Scientist: The target is the divalent ion tolerance protein from Fungi incertae sedis: MSKCVPDIRAIFVTCPNEEIAKKLSRGLLTEKLVACINVIPKVTSMYWWDGEIEESTEVLLMMKTAADKVENVIQHVNENHPYDVPEVISIKIDDGSKEYMNWVTDSVRKPQLQ

The starting antibody Fv is: VH: DVQLQESGPSLVKPSQTLSLTCSVTGDLVRLQNWSWIRKFPGNRLEYMGYVDVKDKPGYNPSLKSRISITRDTSKNQYYLDLNSVTTEDTATYYCANDVRGYWGQGTLVTVSA VL: DIVLTQSPATLSVTPGNSVSLSCRASQSIGTFLHWYQQKSHESPRLLIKAVSTRMSGIPSRFSGSGSGTDFTLSINSVETEDFGMYFCQQFLTKIKTFGGGTKLEIK

Modelled complex:
């Protein structure tokens, strides 16, 4: 069976601090690229860098948008994020409450012109 | 539009400290990573180091004992200090946000007795 | 240390012809490589980010390719404004390194 819900994506972006996270969030929302963003503070990021495991405190953004906005979100993040290669990754939301999923789609849709 | 402008002395004597200022307009120093890069006679570029949004610096190992990069977000500036210079430090010094592709005009610093 | 070797050191070309500039890394850097242009008495200008992404305002005659250790900057139909120095830069490590440059000059 084909899926019976809108094609909605969750996008995760890691930011170095809350000020940058909120500035990026306001830009994305103002351009109607995403419906909503959760700002998750005090995430510990651990990764290999220059032969060592590094550890840093960062902020995680989780945002919801329509699948056809994902490329524009990635571009906006790449243009406005302070990192050389910012973390911006997308996952498909398999299912969700019908009204919420529709609200996500409507929130990023251009007004219909007549 | 973002502009970076280096300022400081054009002539420094050997063994002294070279101090440069980068003044930034059109962006906020506290929101980006900022670097110093120099170009030697003969067109060789060297990445000297950076200061990040968390005010943590990183330095080229070849300079690590002599270099300091700091920032003053209230003045929207960041700085290079290079101690114990020799004639081999003669170069054009650039401040830059190389992630975004913004560079200052560069300032020639000559180290000469 | 990651060493970037650019070849040729000098490339003479008649405007209208196409050229390719080479950058070779001493170890794999994936796609973590930028291309810069620097004309006389100017600061470096970021042309191509991460091997193949042209910066805003860069003409489509510029393109980049490669991965790992071998990278190429291509300029189709060179124009007189394109003459100058070209540098590659790796950004895999926190402290970045530049290649020695290729001088593009009129034949």
């Amino acid at each position: 069976m084909s899926k019976c819900v809108p094609d909605i994506r969750a996008i995760f972006v890691t930011c170095p601090n809350e000020e940058i996270a909120k500035k990026l969030s306001r830009g994305l929302l103002t351009e109607k690229l995403v419906a909503c963003i959760n700002v998750i503070p005090k995430v510990t990021s651990m990764y290999w860098w220059d032969g060592e495991i590094e550890e840093s405190t960062e902020v995680l953004l989780m945002m919801k948008t329509a699948a056809d906005k994902v490329e524009n979100v990635i571009q906006h993040v790449n243009e406005n994020h302070p990192y050389d290669v910012p973390e911006v990754i997308s996952i498909k939301i398999d299912d969700g409450s019908k009204e919420y999923m529709n609200w996500v789609t409507d929130s990023v849709r251009k007004p219909q012109l007549q | 539009d973002v502009q970076l402008q280096e300022s400081g002395p054009s002539l420094v004597k050997p063994s002294q400290t070279l101090s440069l200022t980068c003044s930034v307009t059109g962006d906020l120093v506290r929101l980006q990573n900022w670097s110093w890069i120099r170009k030697f006679p003969g067109n060789r570029l060297e990445y000297m180091g950076y200061v990040d949004v968390k005010d943590k610096p990183g330095y080229n190992p070849s300079l690590k004992s002599r270099i300091s990069i700091t920032r003053d977000t209230s003045k929207n500036q960041y700085y290079l200090d290079l101690n114990s210079v020799t004639t081999e430090d003669t170069a054009t010094y650039y401040c830059a946000n190389d992630v975004r592709g913004y560079w200052g005009q560069g300032t020639l610093v000559t180290v000469s007795a | 240390d990651i060493v970037l070797t650019q070849s040729p050191a000098t490339l003479s070309v008649t405007p209208g012809n196409s050229v390719s500039l080479s950058c070779r890394a001493s170890q794999s850097i994936g796609t973590f490589l930028h291309w810069y242009q620097q004309k006389s008495h100017e600061s470096p200008r970021l042309l191509i980010k991460a091997v193949s992404t042209r910066m805003s305002g860069i003409p489509s005659r510029f393109s980049g390719s490669g991965s790992g250790t071998d990278f190429t900057l291509s300029i189709n139909s060179v124009e007189t404004e394109d003459f100058g120095m070209y540098f590659c830069q790796q950004f895999l490590t926190k402290i970045k390194t530049f290649g020695g440059g290729t001088k593009l000059e009129i034949k």

Colleague: All structures and binding effects here are computed, not measured.

Scientist: Numbering each chain sequentially, with H: for heavy, L: for light and target residues unprefixed, what does H:Asn33Gln/L:Phe32Met/L:Phe91Asn/L:Lys96Arg do?

Colleague: H:Asn33 grazes Pro82, both phenylalanines touch Val85, and Asp84 meets L:Phe91 and forms a salt bridge with L:Lys96. Computed binding hardly changes, so the start remains our reference. H:Gln33 has no stable contact, but L:Met32 covers Val85, L:Asn91 hydrogen-bonds to Asp84 and L:Arg96 keeps the bridge, probably an even trade.

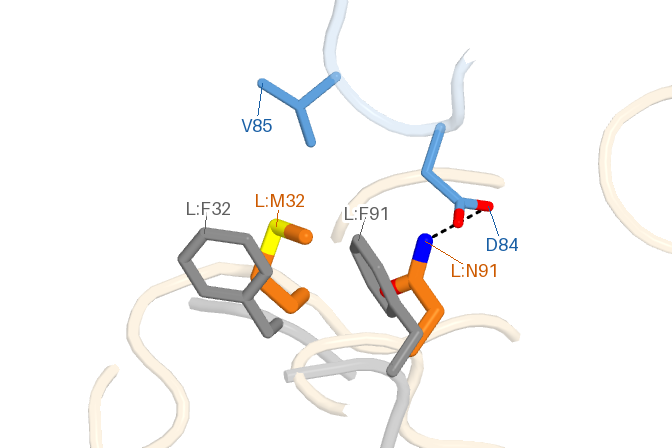
L:Phe91Asn/L:Phe32Met by Asp84 and Val85, with old side chains gray, new ones orange and target residues blue. Each close-up shows one of several predicted models, with close polar atoms joined by dashes; the text follows the consensus of the predictions, so the two can differ.

Scientist: What about H:Arg30Asn/L:Lys96Asn?

Colleague: These residues form salt bridges with Glu19 and Asp84, respectively. Computed binding goes down sharply, and no reliable pose emerges. Removing two positive charges facing acidic residues is the likely cause.

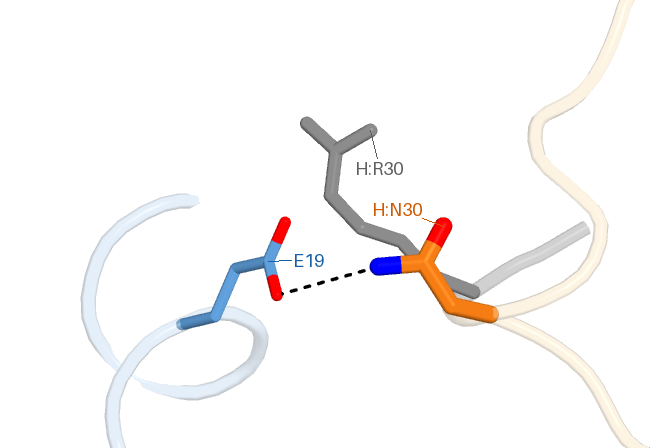
H:Arg30Asn beside Glu19.

Scientist: And H:Lys54Asn/H:Val99Arg/L:Phe32Leu/L:Phe91Arg?

Colleague: H:Lys54 hydrogen-bonds to the Pro16 and Thr57 backbones, H:Val99 touches Asp84, L:Phe32 touches Val85, and L:Phe91 touches both. Computed binding goes up, making this the reference.

H:Asn54 keeps the Pro16 bond and exchanges Thr57 for Asn17. H:Arg99 lies along Pro82, Tyr83 and Asp84 and bonds to the backbones of Asn78, His81 and Tyr83, while H:Arg100 loses its bonds to Glu79 and His81. L:Leu32 still meets Val85, and L:Arg91 forms a salt bridge with Asp84. Arginine's charge and multiple hydrogen-bond donors may suit this acidic loop, though no mutation is isolated.

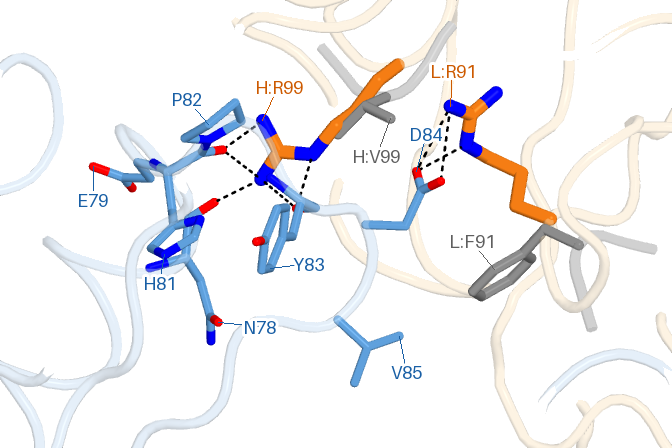
H:Val99Arg/L:Phe91Arg near Asn78, His81, Tyr83 and Asp84.

Scientist: How does H:Val53Ser/L:Arg91His fare?

Colleague: H:Val53 nestles against Pro16, Ile20 and Pro82, and L:Arg91 pairs with Asp84. Computed binding goes far down, leaving the pose uncertain. Polar serine probably suits that hydrophobic patch poorly, and mostly neutral histidine is unlikely to keep the salt bridge.

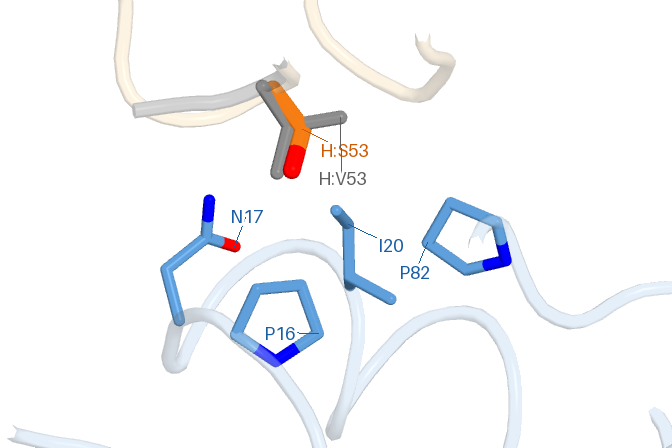
H:Val53Ser among Pro16, Ile20 and Pro82.

Scientist: What happens with H:Leu31Ile/H:Val53Arg/H:Arg99Lys/L:Leu92Trp?

Colleague: H:Leu31 rests on the helix bearing Glu19, Ile20 and Lys23. H:Val53 covers the hydrophobic patch, H:Arg99 holds the backbone around His81, and L:Leu92 brushes Trp49. Computed binding goes down steeply. There is no dependable pose, but a long, charged side chain on the hydrophobic patch is one suspect.

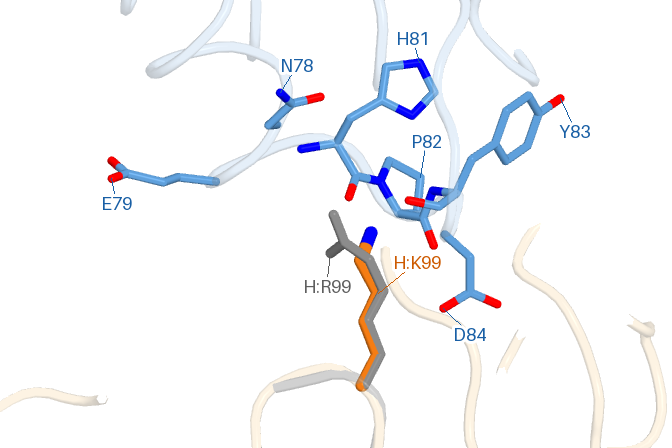
H:Arg99Lys near Asn78, His81 and Tyr83, with the variant overlaid on the reference pose.

Scientist: And H:Arg99Val/L:Arg91Tyr?

Colleague: The first arginine supplies three backbone partners, the second a salt bridge to Asp84. Computed binding holds about level, and the reference stays. Both new residues touch Asp84, L:Tyr91 also reaches Val85, and H:Arg100 regains its Glu79 bond, although H:Asp98 sits near the like-charged Asp84. Packing and the recovered bond may compensate, so neither arginine appears essential.

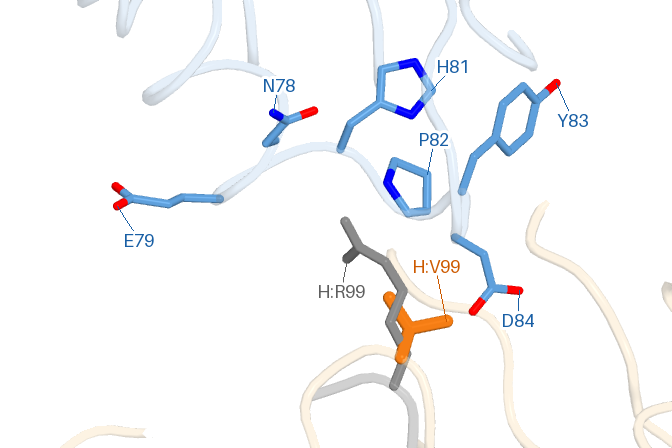
H:Arg99Val near Asn78, His81 and Asp84.

Scientist: What does H:Asn33Phe/H:Val53Pro do?

Colleague: H:Asn33 scarcely reaches Pro82, while H:Val53 contacts Pro16, Ile20 and Pro82. Computed binding goes up, and this variant becomes the reference. H:Phe33 now lies against Pro82 and Tyr83, and H:Pro53 retains Pro16 and Ile20. Aromatic rings pack well against proline and tyrosine, so the pair plausibly covers this nonpolar surface more fully.

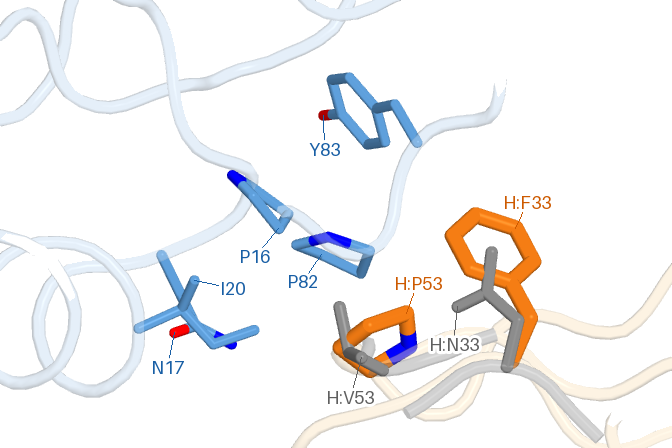
H:Val53Pro/H:Asn33Phe with Pro16, Ile20, Pro82 and Tyr83.

Scientist: How about H:Arg30His/H:Leu31Lys/H:Asn54Gln/H:Arg100His?

Colleague: H:Arg30 pairs with Glu19, H:Leu31 leans on the same helix, H:Asn54 bonds to Pro16 and Asn17, and H:Arg100 skims Glu79. Computed binding goes down heavily, with no trustworthy pose. Lysine in place of leucine may sacrifice packing and repel Lys23, though the other mutations could contribute.

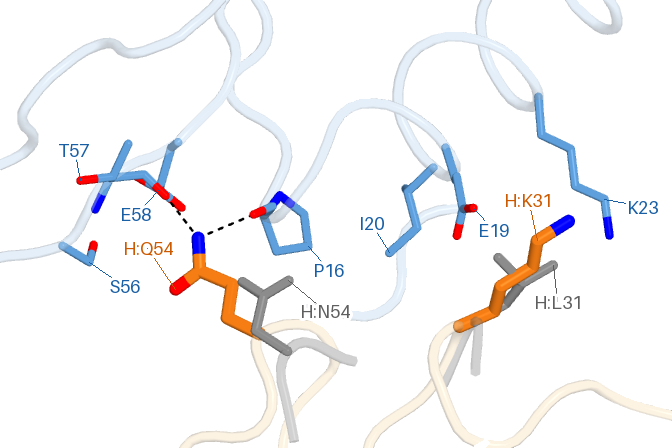
H:Leu31Lys/H:Asn54Gln near Pro16, Glu19, Lys23 and Thr57.

Scientist: And H:Asn54Lys/L:Leu32Glu?

Colleague: H:Asn54 bonds to Pro16 and Asn17, and L:Leu32 covers Val85. Computed binding goes a long way down, and the pose is unresolved. Since the starting design accommodates H:Lys54, suspicion falls on glutamate, which would face nonpolar Val85 next to negative Asp84.

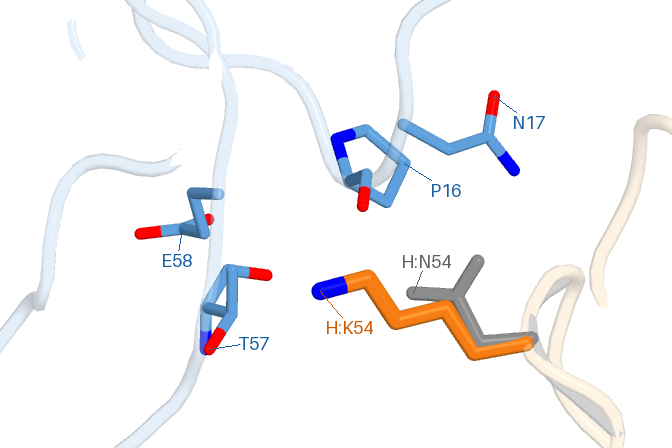
H:Asn54Lys near Pro16, Asn17 and Thr57, with the variant overlaid on the reference pose.

Scientist: What comes of H:Arg30Ser/H:Arg100Asn?

Colleague: H:Arg30 has its Glu19 salt bridge, while H:Arg100 only grazes Glu79. Computed binding is essentially unchanged, so the reference stands. H:Ser30 hydrogen-bonds to Glu19, H:Asn100 has no lasting contact, and the H:Pro53 backbone gains a bond to Asn17. These bonds may offset the lost bridge.

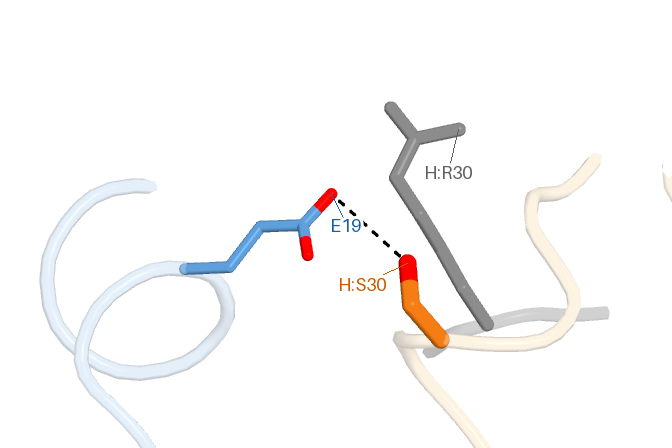
H:Arg30Ser beside Glu19.

Scientist: And H:Leu31Thr/H:Asn54His/L:Leu32Tyr/L:Thr93Ser?

Colleague: In order, the old residues meet the Glu19 helix, Pro16 and Asn17, Val85 and, faintly, Trp49. Computed binding goes down sharply. Without a credible pose the cause is unclear, but threonine offers less nonpolar surface, and the two new rings may crowd their sites.

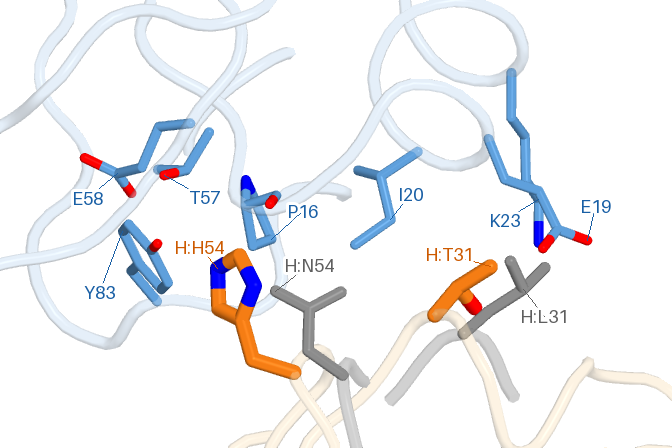
H:Leu31Thr/H:Asn54His near Pro16, Glu19, Ile20 and Lys23.

Scientist: What about L:Gly30Arg/L:Thr93Ser?

Colleague: L:Gly30 has no stable contact, and L:Thr93 brushes Trp49. Computed binding goes up, giving a new reference. L:Arg30 also lacks a steady partner, and L:Ser93 only skims Trp49 and Asp50, so their own contacts do not explain it. Nearby, the backbones of L:Leu92 and L:Lys94 gain hydrogen bonds to Trp49 and Asp50, respectively, and L:Lys94 settles against Glu54. The light chain's third binding loop may therefore sit better.

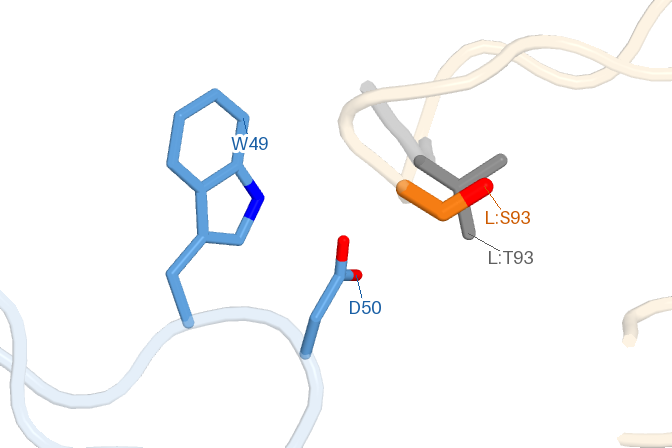
L:Thr93Ser beside Trp49 and Asp50.

Scientist: How does H:Leu31Met/H:Pro53Glu/H:Arg99Lys/L:Leu32His fare?

Colleague: H:Leu31 touches Glu19 and Lys23, H:Pro53 covers Pro16 and Ile20, and L:Leu32 meets Val85. H:Arg99 has its backbone bonds and now an Asp84 salt bridge. Computed binding goes far down, with no convincing pose. Charge on the hydrophobic patch is again suspect, and lysine probably cannot reproduce arginine's spread of bonds.

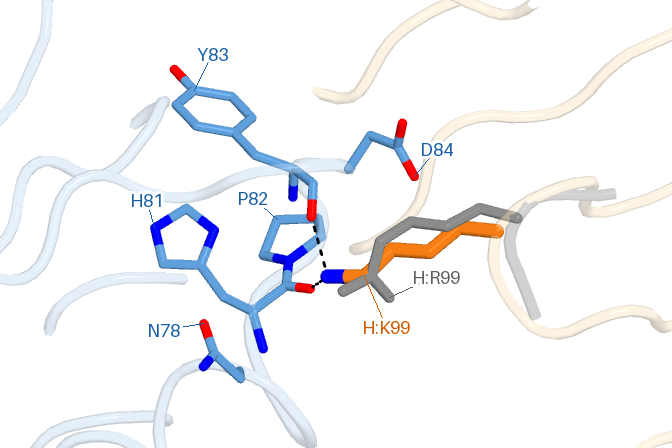
H:Arg99Lys near Asn78, His81, Tyr83 and Asp84.

Scientist: And H:Arg30Thr/L:Leu92Lys?

Colleague: H:Arg30 pairs with Glu19, and L:Leu92 bonds to Trp49 through its own backbone. Computed binding stays about the same, and the reference is kept. H:Thr30 hydrogen-bonds to Glu19, as serine does. L:Lys92 preserves the Trp49 bond, presumably because it does not involve the binder's side chain.

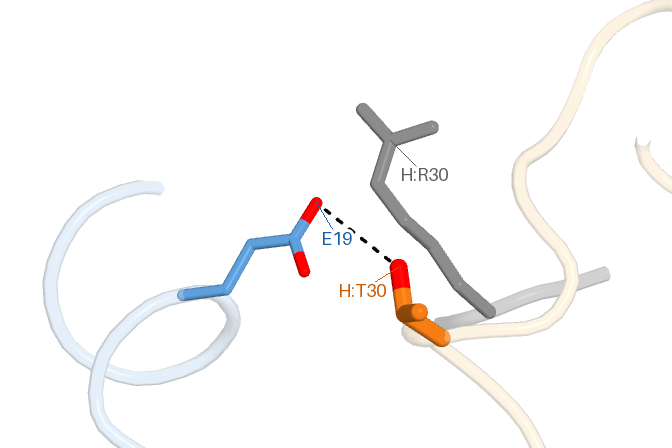
H:Arg30Thr beside Glu19.

Scientist: What does H:Leu31Tyr/L:Arg91Leu do?

Colleague: H:Leu31 rests on Glu19 and Lys23, and L:Arg91 pairs with Asp84. Computed binding goes down greatly. H:Tyr31 keeps both helix contacts, but L:Leu91 hardly reaches Asp84. H:Arg99 gains a bond to the Asp84 backbone yet leaves Pro82, and L:Lys94 loses its packing against Glu54. Weaker engagement at L:91 may be responsible, though tyrosine's bulk could also shift the interface.

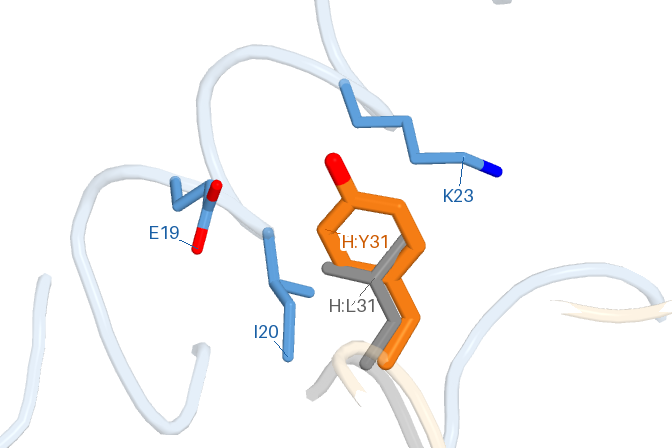
H:Leu31Tyr against Glu19, Ile20 and Lys23.

Scientist: Which design is best overall?

Colleague: The one combining H:Asn33Phe/H:Val53Pro/H:Lys54Asn/H:Val99Arg with L:Gly30Arg/L:Phe32Leu/L:Phe91Arg/L:Thr93Ser: VH: DVQLQESGPSLVKPSQTLSLTCSVTGDLVRLQFWSWIRKFPGNRLEYMGYVDPNDKPGYNPSLKSRISITRDTSKNQYYLDLNSVTTEDTATYYCANDRRGYWGQGTLVTVSA VL: DIVLTQSPATLSVTPGNSVSLSCRASQSIRTLLHWYQQKSHESPRLLIKAVSTRMSGIPSRFSGSGSGTDFTLSINSVETEDFGMYFCQQRLSKIKTFGGGTKLEIK

Its computed binding is far above the start's, with moderate confidence in the predicted interface.

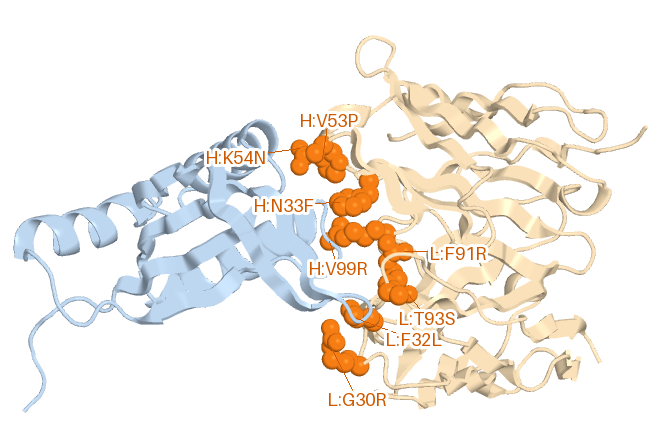
The final complex, with the target pale blue, the binder pale orange and side chains that differ from the start as orange spheres.

Scientist: So what does this target want from a binder?

Colleague: The predictions favor nonpolar packing bordered by polar contacts, although mutations come in groups, so individual roles are inferred. The packing comes from leucine at H:31 on the Glu19 helix, phenylalanine at H:33 on Pro82 and Tyr83, compact proline or valine at H:53 on Pro16 and Ile20, and a hydrophobic residue at L:32 on Val85.

Around these, H:Asn54 bonds to Pro16 and Asn17, and L:Leu92 and L:Lys94 engage Trp49, Asp50 and Glu54. Asp84 is met by H:Arg99, L:Arg91 and L:Lys96, though valine and tyrosine together can replace the two arginines. Glu19 accepts arginine or a small hydroxyl side chain at H:30.

The predictions argue against polar or charged residues at H:53 and L:32, and against removing the H:30 and L:96 salt bridges together. Replacing H:Leu31 or H:Asn54, or putting histidine or leucine at L:91, also calls for caution, since computed binding goes far down in every variant that does so.